Engineer: The target is the ParB-like nuclease domain-containing protein from Amycolatopsis marina.

Target sequence: MFGRFIRTELNWDAAARSGCHVSTRNCRLRTELGEFHTVWYLGPHGGRAGVNDPSARPLRVREAGAPALLTAERNLVVREFENEFVRAGAPATLELPVYETESGVRILLDGNHRAVAAHRSGLPVDLLIHRLHGPADAAILPDLVHYRG

Starting minibinder: MRDHVRAVLRNPEAKRIVRRFRGKAAVMQLLFRLGFASDALLRRFRRYARRQNRRLRRLLGDPDFDIFAVIDFFN

A model of the two together, with the target as the first chain:
Amino acid sequence: MFGRFIRTELNWDAAARSGCHVSTRNCRLRTELGEFHTVWYLGPHGGRAGVNDPSARPLRVREAGAPALLTAERNLVVREFENEFVRAGAPATLELPVYETESGVRILLDGNHRAVAAHRSGLPVDLLIHRLHGPADAAILPDLVHYRG
Amino acid sequence: MRDHVRAVLRNPEAKRIVRRFRGKAAVMQLLFRLGFASDALLRRFRRYARRQNRRLRRLLGDPDFDIFAVIDFFN
């Protein structure tokens, strides 16, 4: 068994039964990275929320980097990766697994801190995106309850 | 464990190796769990992992370094 890389809330059996498939593409657009959704949520009063909170709002990579929106622990980790991307120089290179629906919802299955850090760094990016294509079905990925039609 | 993570963060080349490896490991997990990973692909990934461990042990001066022990921290 590999470690805990892919989001633990993904129902692997449901994904397999639904005929989900994987494709891979390159992307060098920081704006596209910014449009991916993290698995991080904001509550209605501005605090951290979880996927199971029906009033929670999912955060895109482009918005999740605001320090006021992050817990201190998340912000520390994001800042550490941002500093290392800047020190290493352009481009910020990432491989990211993303759940993608037909309607174009794109949710990071791993790499939330790295994605937010790379985006927030302002550096050019070089992305290799591994897309798990599947339906907008919360039985597969509970996050999908937050992406109504 | 944090000492190994800190050692990686202080070494730009080691950090690039770990980040690239984590991305590929996540994809391998995805393919393996969904039944798309062939035996040949899995053998190639294992060889790749052994090569990266050898590189990292040399770079960090730590013969006991294991990339799988640290990659969860390079999210």

Analyst: All structures here are computed, so every effect on binding is a prediction, not a measurement.

Engineer: The first candidate is D72P. Binder Asp72, in helix 4, only grazes target Gly3, Arg4 and Phe5. What happens?

Analyst: It ranks far lower than the starting design, our reference, and has no reliable bound pose. Proline lacks a backbone NH and may distort the helix.

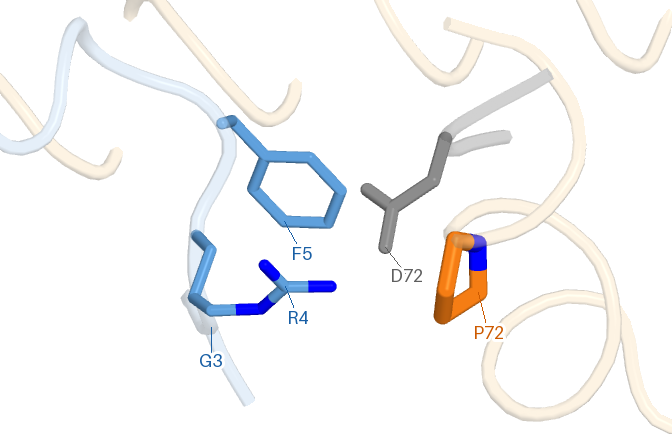
D72P near target Gly3, Arg4 and Phe5, with the old side chain gray, the new one orange and target residues blue. Dashes in these pictures mark polar contacts in a single prediction; the description keeps to bonds found in a majority of the models.

Engineer: What about L30V with L31K, in helix 2? Both leucines touch target Val22, and Leu30 also meets target Trp12 and Leu132.

Analyst: The pair is expected to reduce affinity sharply, and no convincing complex forms. A shorter side chain and a new charge probably suit this hydrophobic patch poorly.

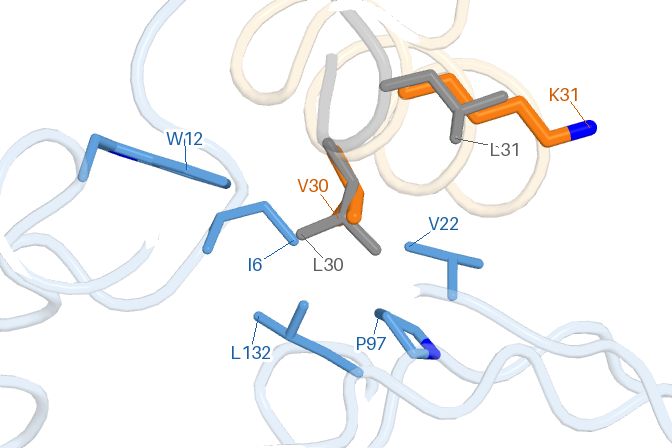
L30V and L31K with target Trp12, Val22 and Leu132.

Engineer: Next are G23H and V27H. Binder Gly23 brushes target Glu95, and Val27 rests against target His130.

Analyst: This is predicted to be very damaging, leaving the placement uncertain. Either bulky, polar ring might fit badly.

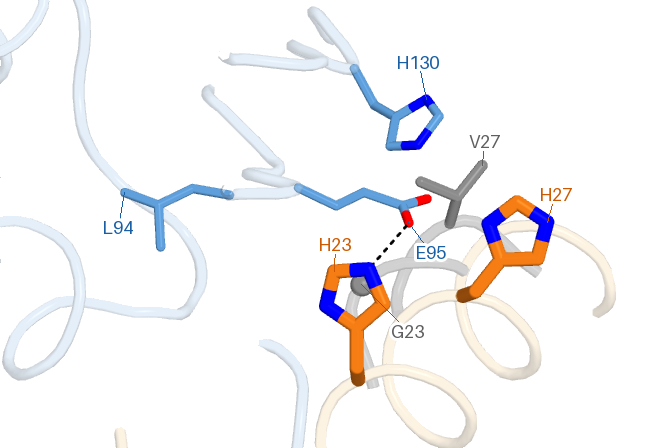
G23H and V27H beside target Leu94, Glu95 and His130.

Engineer: And R22I with F74N? Binder Arg22 lies against target Phe5 and forms a salt bridge with Asp110, close to the like-charged Arg114. Binder Phe74 just reaches that arginine.

Analyst: The candidate ranks much lower, without a dependable pose. Isoleucine cannot keep the salt bridge, though the second swap may contribute.

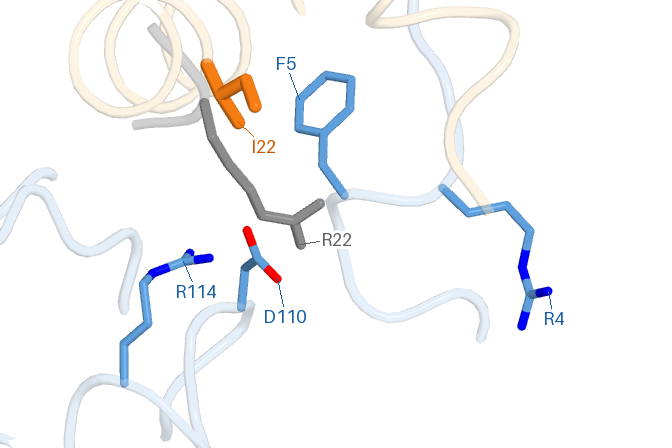
R22I among target Phe5, Asp110 and Arg114.

Engineer: Suppose that same arginine changes through R22E, alongside R20L. Binder Arg20 has no lasting target contact.

Analyst: A large drop in affinity is expected, again with no settled pose. Glutamate could be repelled by target Asp110, but its effect isn't separated from the leucine's.

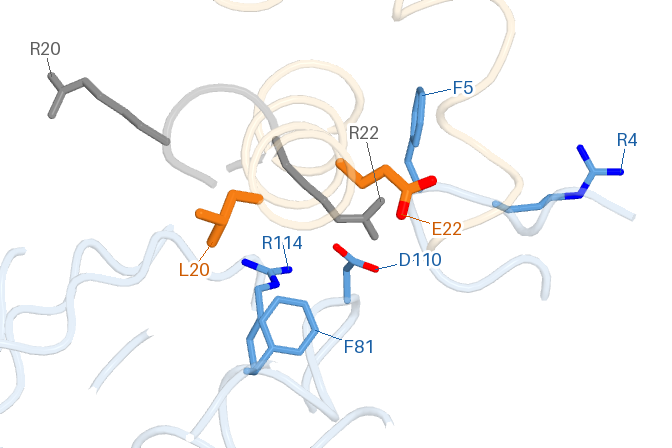
R22E and R20L with target Phe5, Phe81, Asp110 and Arg114.

Engineer: How does R33I fare? Binder Arg33 lies against target Trp12.

Analyst: It ranks far lower and finds no trustworthy pose. A long, positive side chain may suit the tryptophan ring better than a short, branched one.

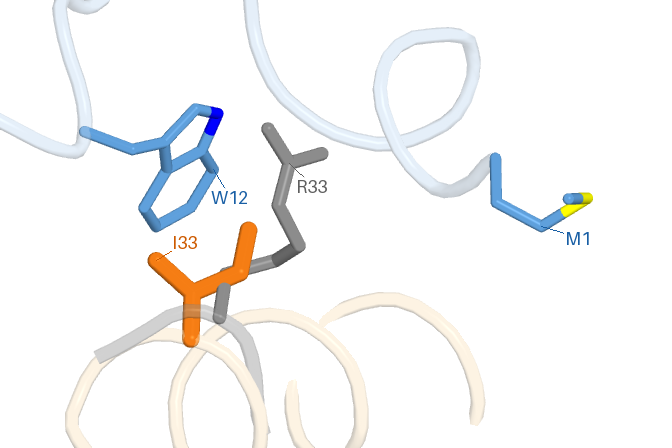
R33I near target Met1 and Trp12.

Engineer: Now L9N with Q29L. Binder Leu9 makes no steady contact. Gln29 touches target Phe2, Phe5, Ile6 and Trp12, and hydrogen-bonds to the backbone of Gly3, Phe5 and Ile6.

Analyst: Together they are predicted to be severely damaging, with no clear binding mode. Leucine's side chain cannot make those hydrogen bonds, a plausible part of the loss.

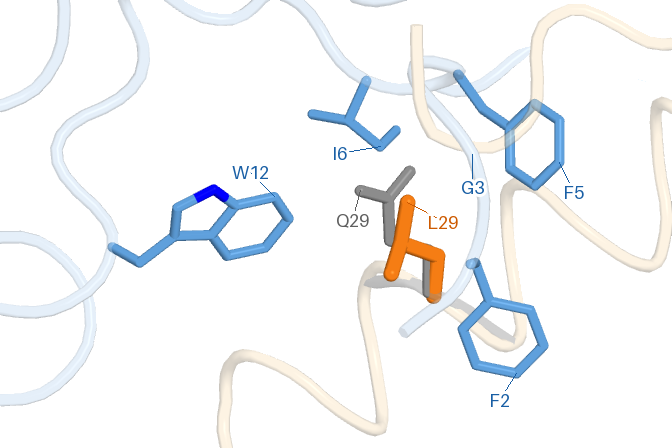
Q29L laid onto the earlier pose, with target Phe2, Gly3, Phe5, Ile6 and Trp12.

Engineer: What of K24H and A25F? Binder Lys24 forms a salt bridge with target Glu95, and Ala25 sits against target Phe5.

Analyst: They are expected to reduce affinity greatly, and the pose becomes unreliable. Mostly neutral histidine may forfeit the bridge, while phenylalanine may crowd the target's N-terminal loop.

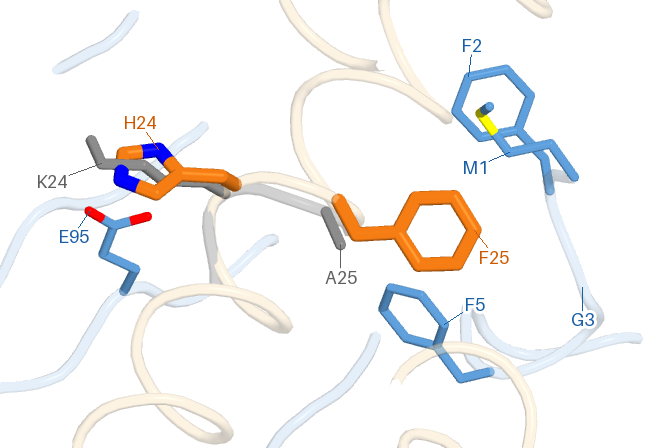
K24H and A25F with target Phe2, Phe5 and Glu95.

Engineer: Take L30H alone, at the binder leucine touching target Trp12, Val22 and Leu132.

Analyst: It ranks far lower, with no credible complex. Burying a polar ring among those hydrophobic residues is probably costly.

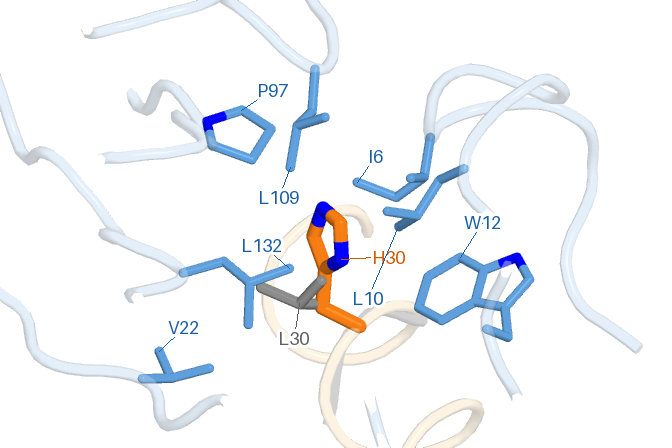
L30H laid onto the earlier pose, among target Trp12, Val22 and Leu132.

Engineer: And A26G, where binder Ala26 contacts target Phe5?

Analyst: That is predicted to be highly damaging, and no firm pose emerges. Glycine removes the contacting methyl group and may loosen helix 2.

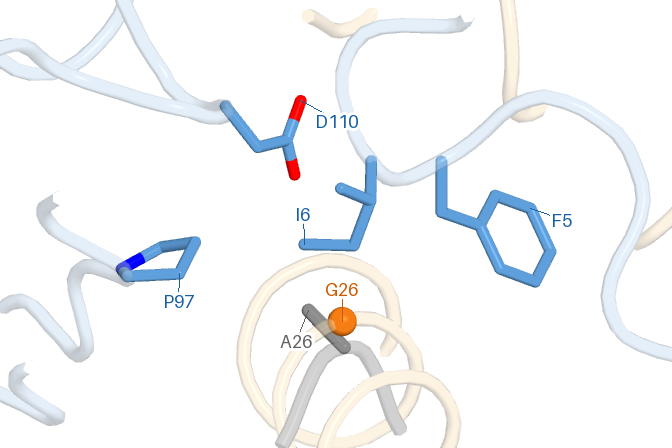
A26G near target Phe5, Ile6, Pro97 and Asp110.

Engineer: Next come R22K and F32Y. Binder Arg22 has its Asp110 bridge and Phe5 contact on the target, and Phe32 leans on target Phe2.

Analyst: This candidate ranks far higher and becomes the reference. Lys22 keeps both interactions and adds a hydrogen bond to the Phe5 backbone, while Tyr32 stays on Phe2. Binder Phe68 also reaches Phe5. With the isoleucine and glutamate results, this suggests position 22 wants a positive charge, though neither swap can take sole credit.

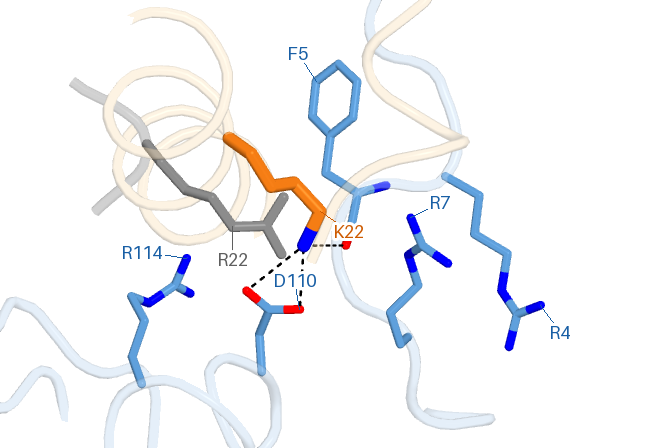
R22K with target Phe5, Arg7, Asp110 and Arg114.

Engineer: From there, what does I71A do? Binder Ile71, in helix 4, presses on target Phe5.

Analyst: It is expected to enhance affinity and is carried forward. Ala71 only skims target Phe5 and Arg7, but binder Asp72 gains contact with Phe5, and Phe68 with target Met1. Less bulk may let the helix settle against the loop.

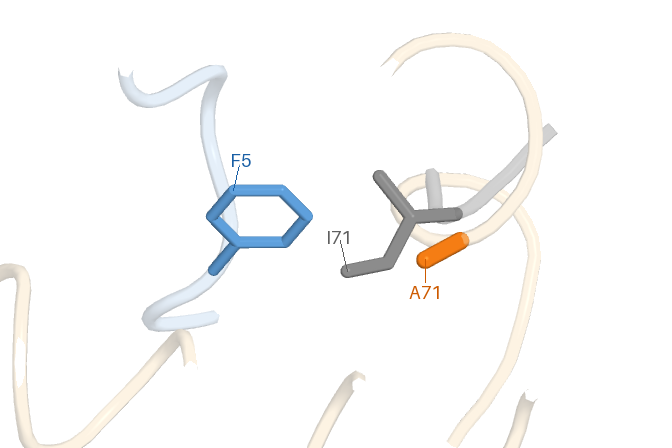
I71A beside target Phe5.

Engineer: Then M28A with Q29E? Binder Met28 and Gln29 both touch target Phe2. Gln29 also meets target Trp12 and still bonds to the loop's backbone.

Analyst: The pair is predicted to be advantageous and joins the reference. Ala28 retains Phe2. Glu29 keeps its predecessor's contacts and also nestles against target Gly3, Phe5 and Ile6, while binder Leu9 gains target Leu76, Val77 and Glu80. A carboxylate may suit the loop's backbone NH groups, although the alanine could matter too.

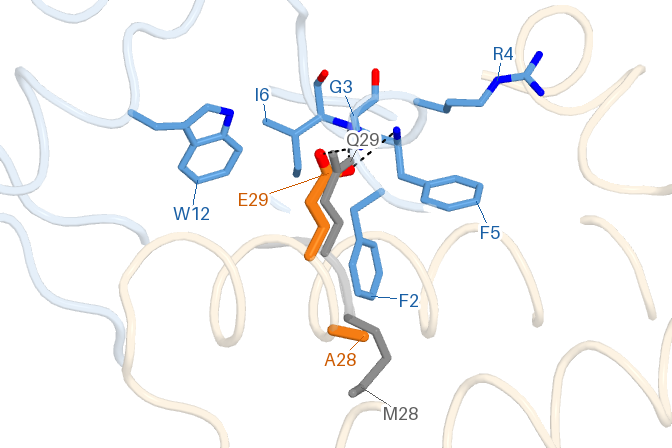
M28A and Q29E with target Phe2, Gly3, Phe5, Ile6 and Trp12.

Engineer: Consider L9R with D72P. Binder Leu9 has those new contacts, and Asp72 now holds target Arg74 through a salt bridge and a backbone hydrogen bond.

Analyst: They rank much lower, with no reliable pose. The proline was very costly alone earlier, so this says little about arginine at position 9.

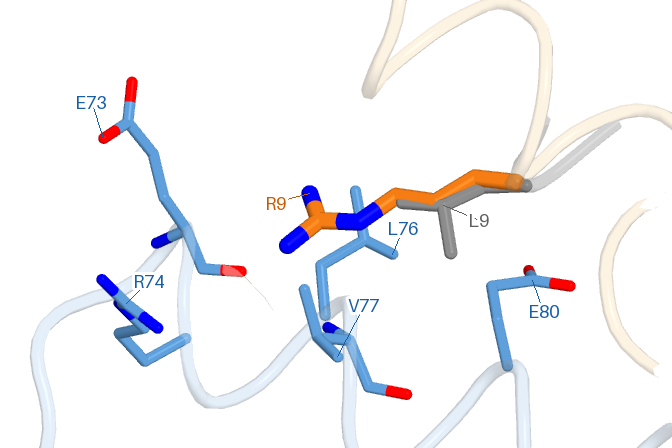
L9R laid onto the earlier pose, near target Leu76, Val77 and Glu80.

Engineer: How about G23A and R33E? Binder Gly23 grazes target Glu95 and Arg114, and Arg33 still meets target Trp12.

Analyst: Affinity is expected to fall steeply. Ala23 brushes target Asp110 and Arg114, and Glu33 keeps Trp12, but binder Arg19 loses its hydrogen bond to the backbone of target Thr93. These contacts don't fully explain the drop. As with isoleucine, losing the positive charge beside the tryptophan may matter.

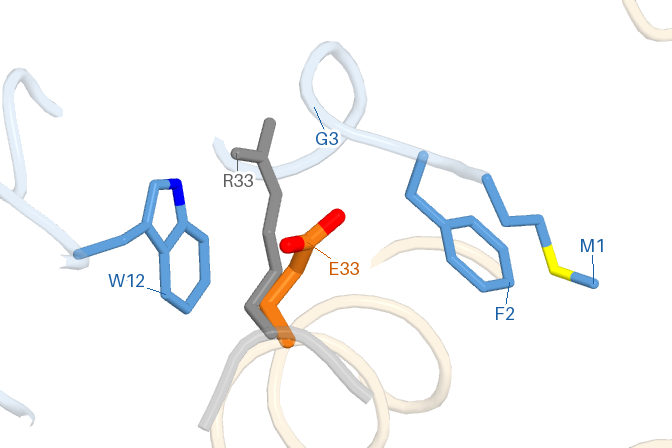
R33E near target Phe2 and Trp12.

Engineer: What about L30F? Binder Leu30 currently touches target Ile6, Trp12 and Leu132.

Analyst: It is predicted to be strongly damaging. Phe30 additionally reaches target Pro97, Leu109 and His130, but the pose shifts and binder Leu9 loses its hold on the target. Given the valine and histidine candidates too, the pocket seems to favor leucine's size and shape as well as its hydrophobicity.

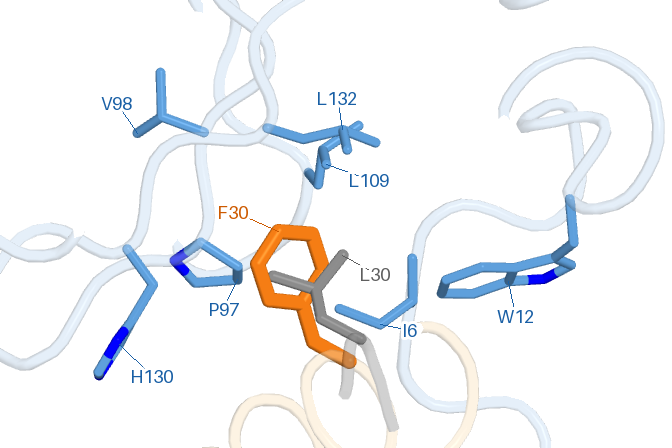
L30F among target Ile6, Trp12, Pro97, Leu109, His130 and Leu132.

Engineer: Now V27L with F36V. Binder Val27 touches target His130, and Phe36, in a loop, rests on target His21 and Val22.

Analyst: This ranks higher and becomes the reference. Leu27 keeps His130, Val36 has no steady contact, and binder Leu30 regains target Val22, while Glu29 gives up Trp12 and its bond to Ile6. Leucine favors helices more than valine does, which may help, but the swaps aren't separated.

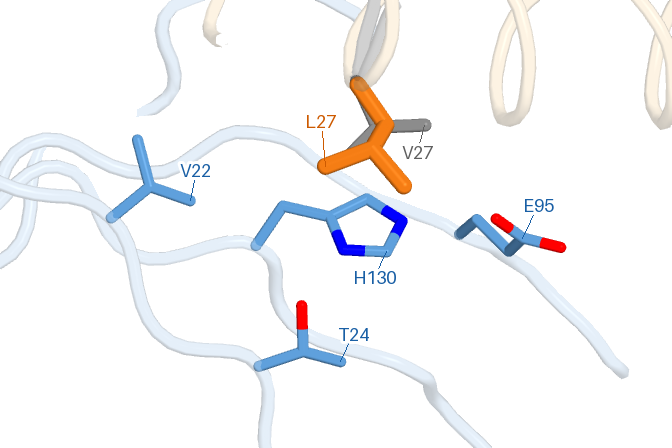
V27L with target Val22, Thr24, Glu95 and His130.

Engineer: And E29F with F68Q? Binder Glu29 lies along the target's loop, bonding to the backbone of Gly3, Arg4 and Phe5. Binder Phe68 covers target Met1 and Phe5.

Analyst: The pair is expected to reduce affinity. Phe29 touches target Phe2, Phe5, Ile6 and Trp12 without those hydrogen bonds, and Gln68 keeps only Phe5. As with leucine at 29, hydrophobic contact seems a poor substitute for the bonds, though both candidates carry another swap.

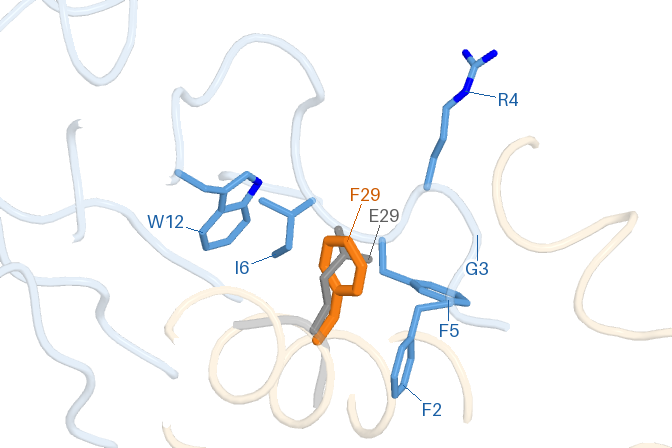
E29F with target Phe2, Gly3, Arg4, Phe5, Ile6 and Trp12.

Engineer: What does R2E do? Binder Arg2, in helix 1, forms a salt bridge with target Glu73.

Analyst: It is predicted to be tolerated, ranking about level, so the reference stays. Glu2 makes no lasting contact, but the binder's Met1 picks up target Glu73 and Leu76, perhaps compensating.

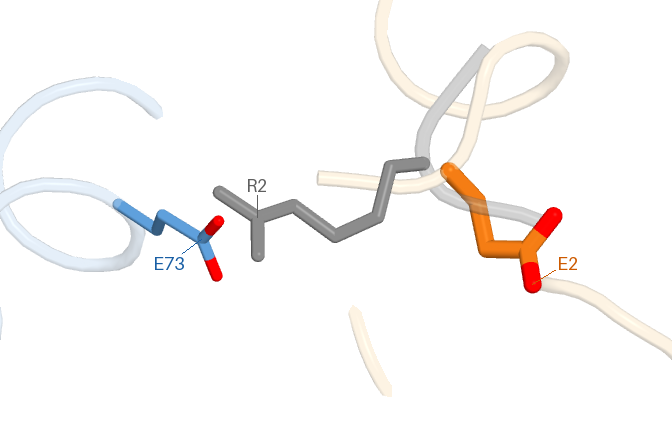
R2E near target Glu73.

Engineer: Which design is best overall?

Analyst: The one carrying R22K, V27L, M28A, Q29E, F32Y, F36V and I71A. It ranks far higher than the start, with a confidently predicted interface.

Final sequence: MRDHVRAVLRNPEAKRIVRRFKGKAALAELLYRLGVASDALLRRFRRYARRQNRRLRRLLGDPDFDIFAVADFFN

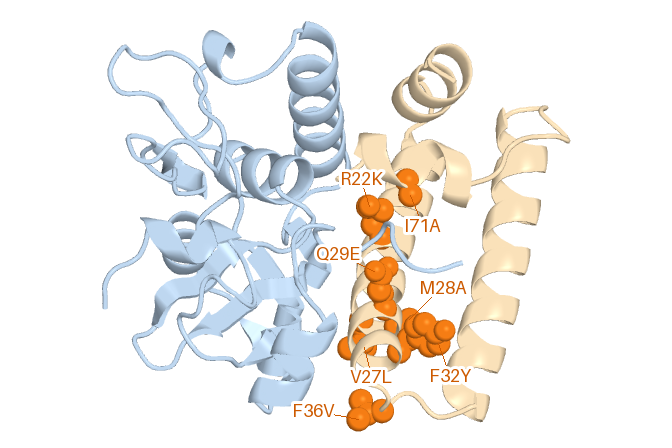
The final complex, with the target pale blue, the binder pale orange and side chains that differ from the start as orange spheres.

Engineer: So what does this target want from a binder?

Analyst: The predictions favor an interface built on helix 2. They prefer leucine at binder position 30, against target Ile6, Trp12, Val22 and Leu132, and a hydrogen-bond acceptor such as glutamate at 29 for the loop backbone. Positive side chains suit 22, by target Asp110, and 33, by Trp12, and probably 24, by Glu95. Alanine fits 25, 26 and 71, leucine fits 27, and target Phe2 accepts alanine at 28 with tyrosine at 32. Binder Leu9, Lys15, Arg19 and the C-terminus add modelled contacts, though these are less well explored.

The predictions argue against proline at 72, glycine at 26, and histidine or phenylalanine at 30. From paired swaps, they more tentatively discourage hydrophobic residues at 29, a negative charge at 22 or 33, and added bulk at 23 or 25.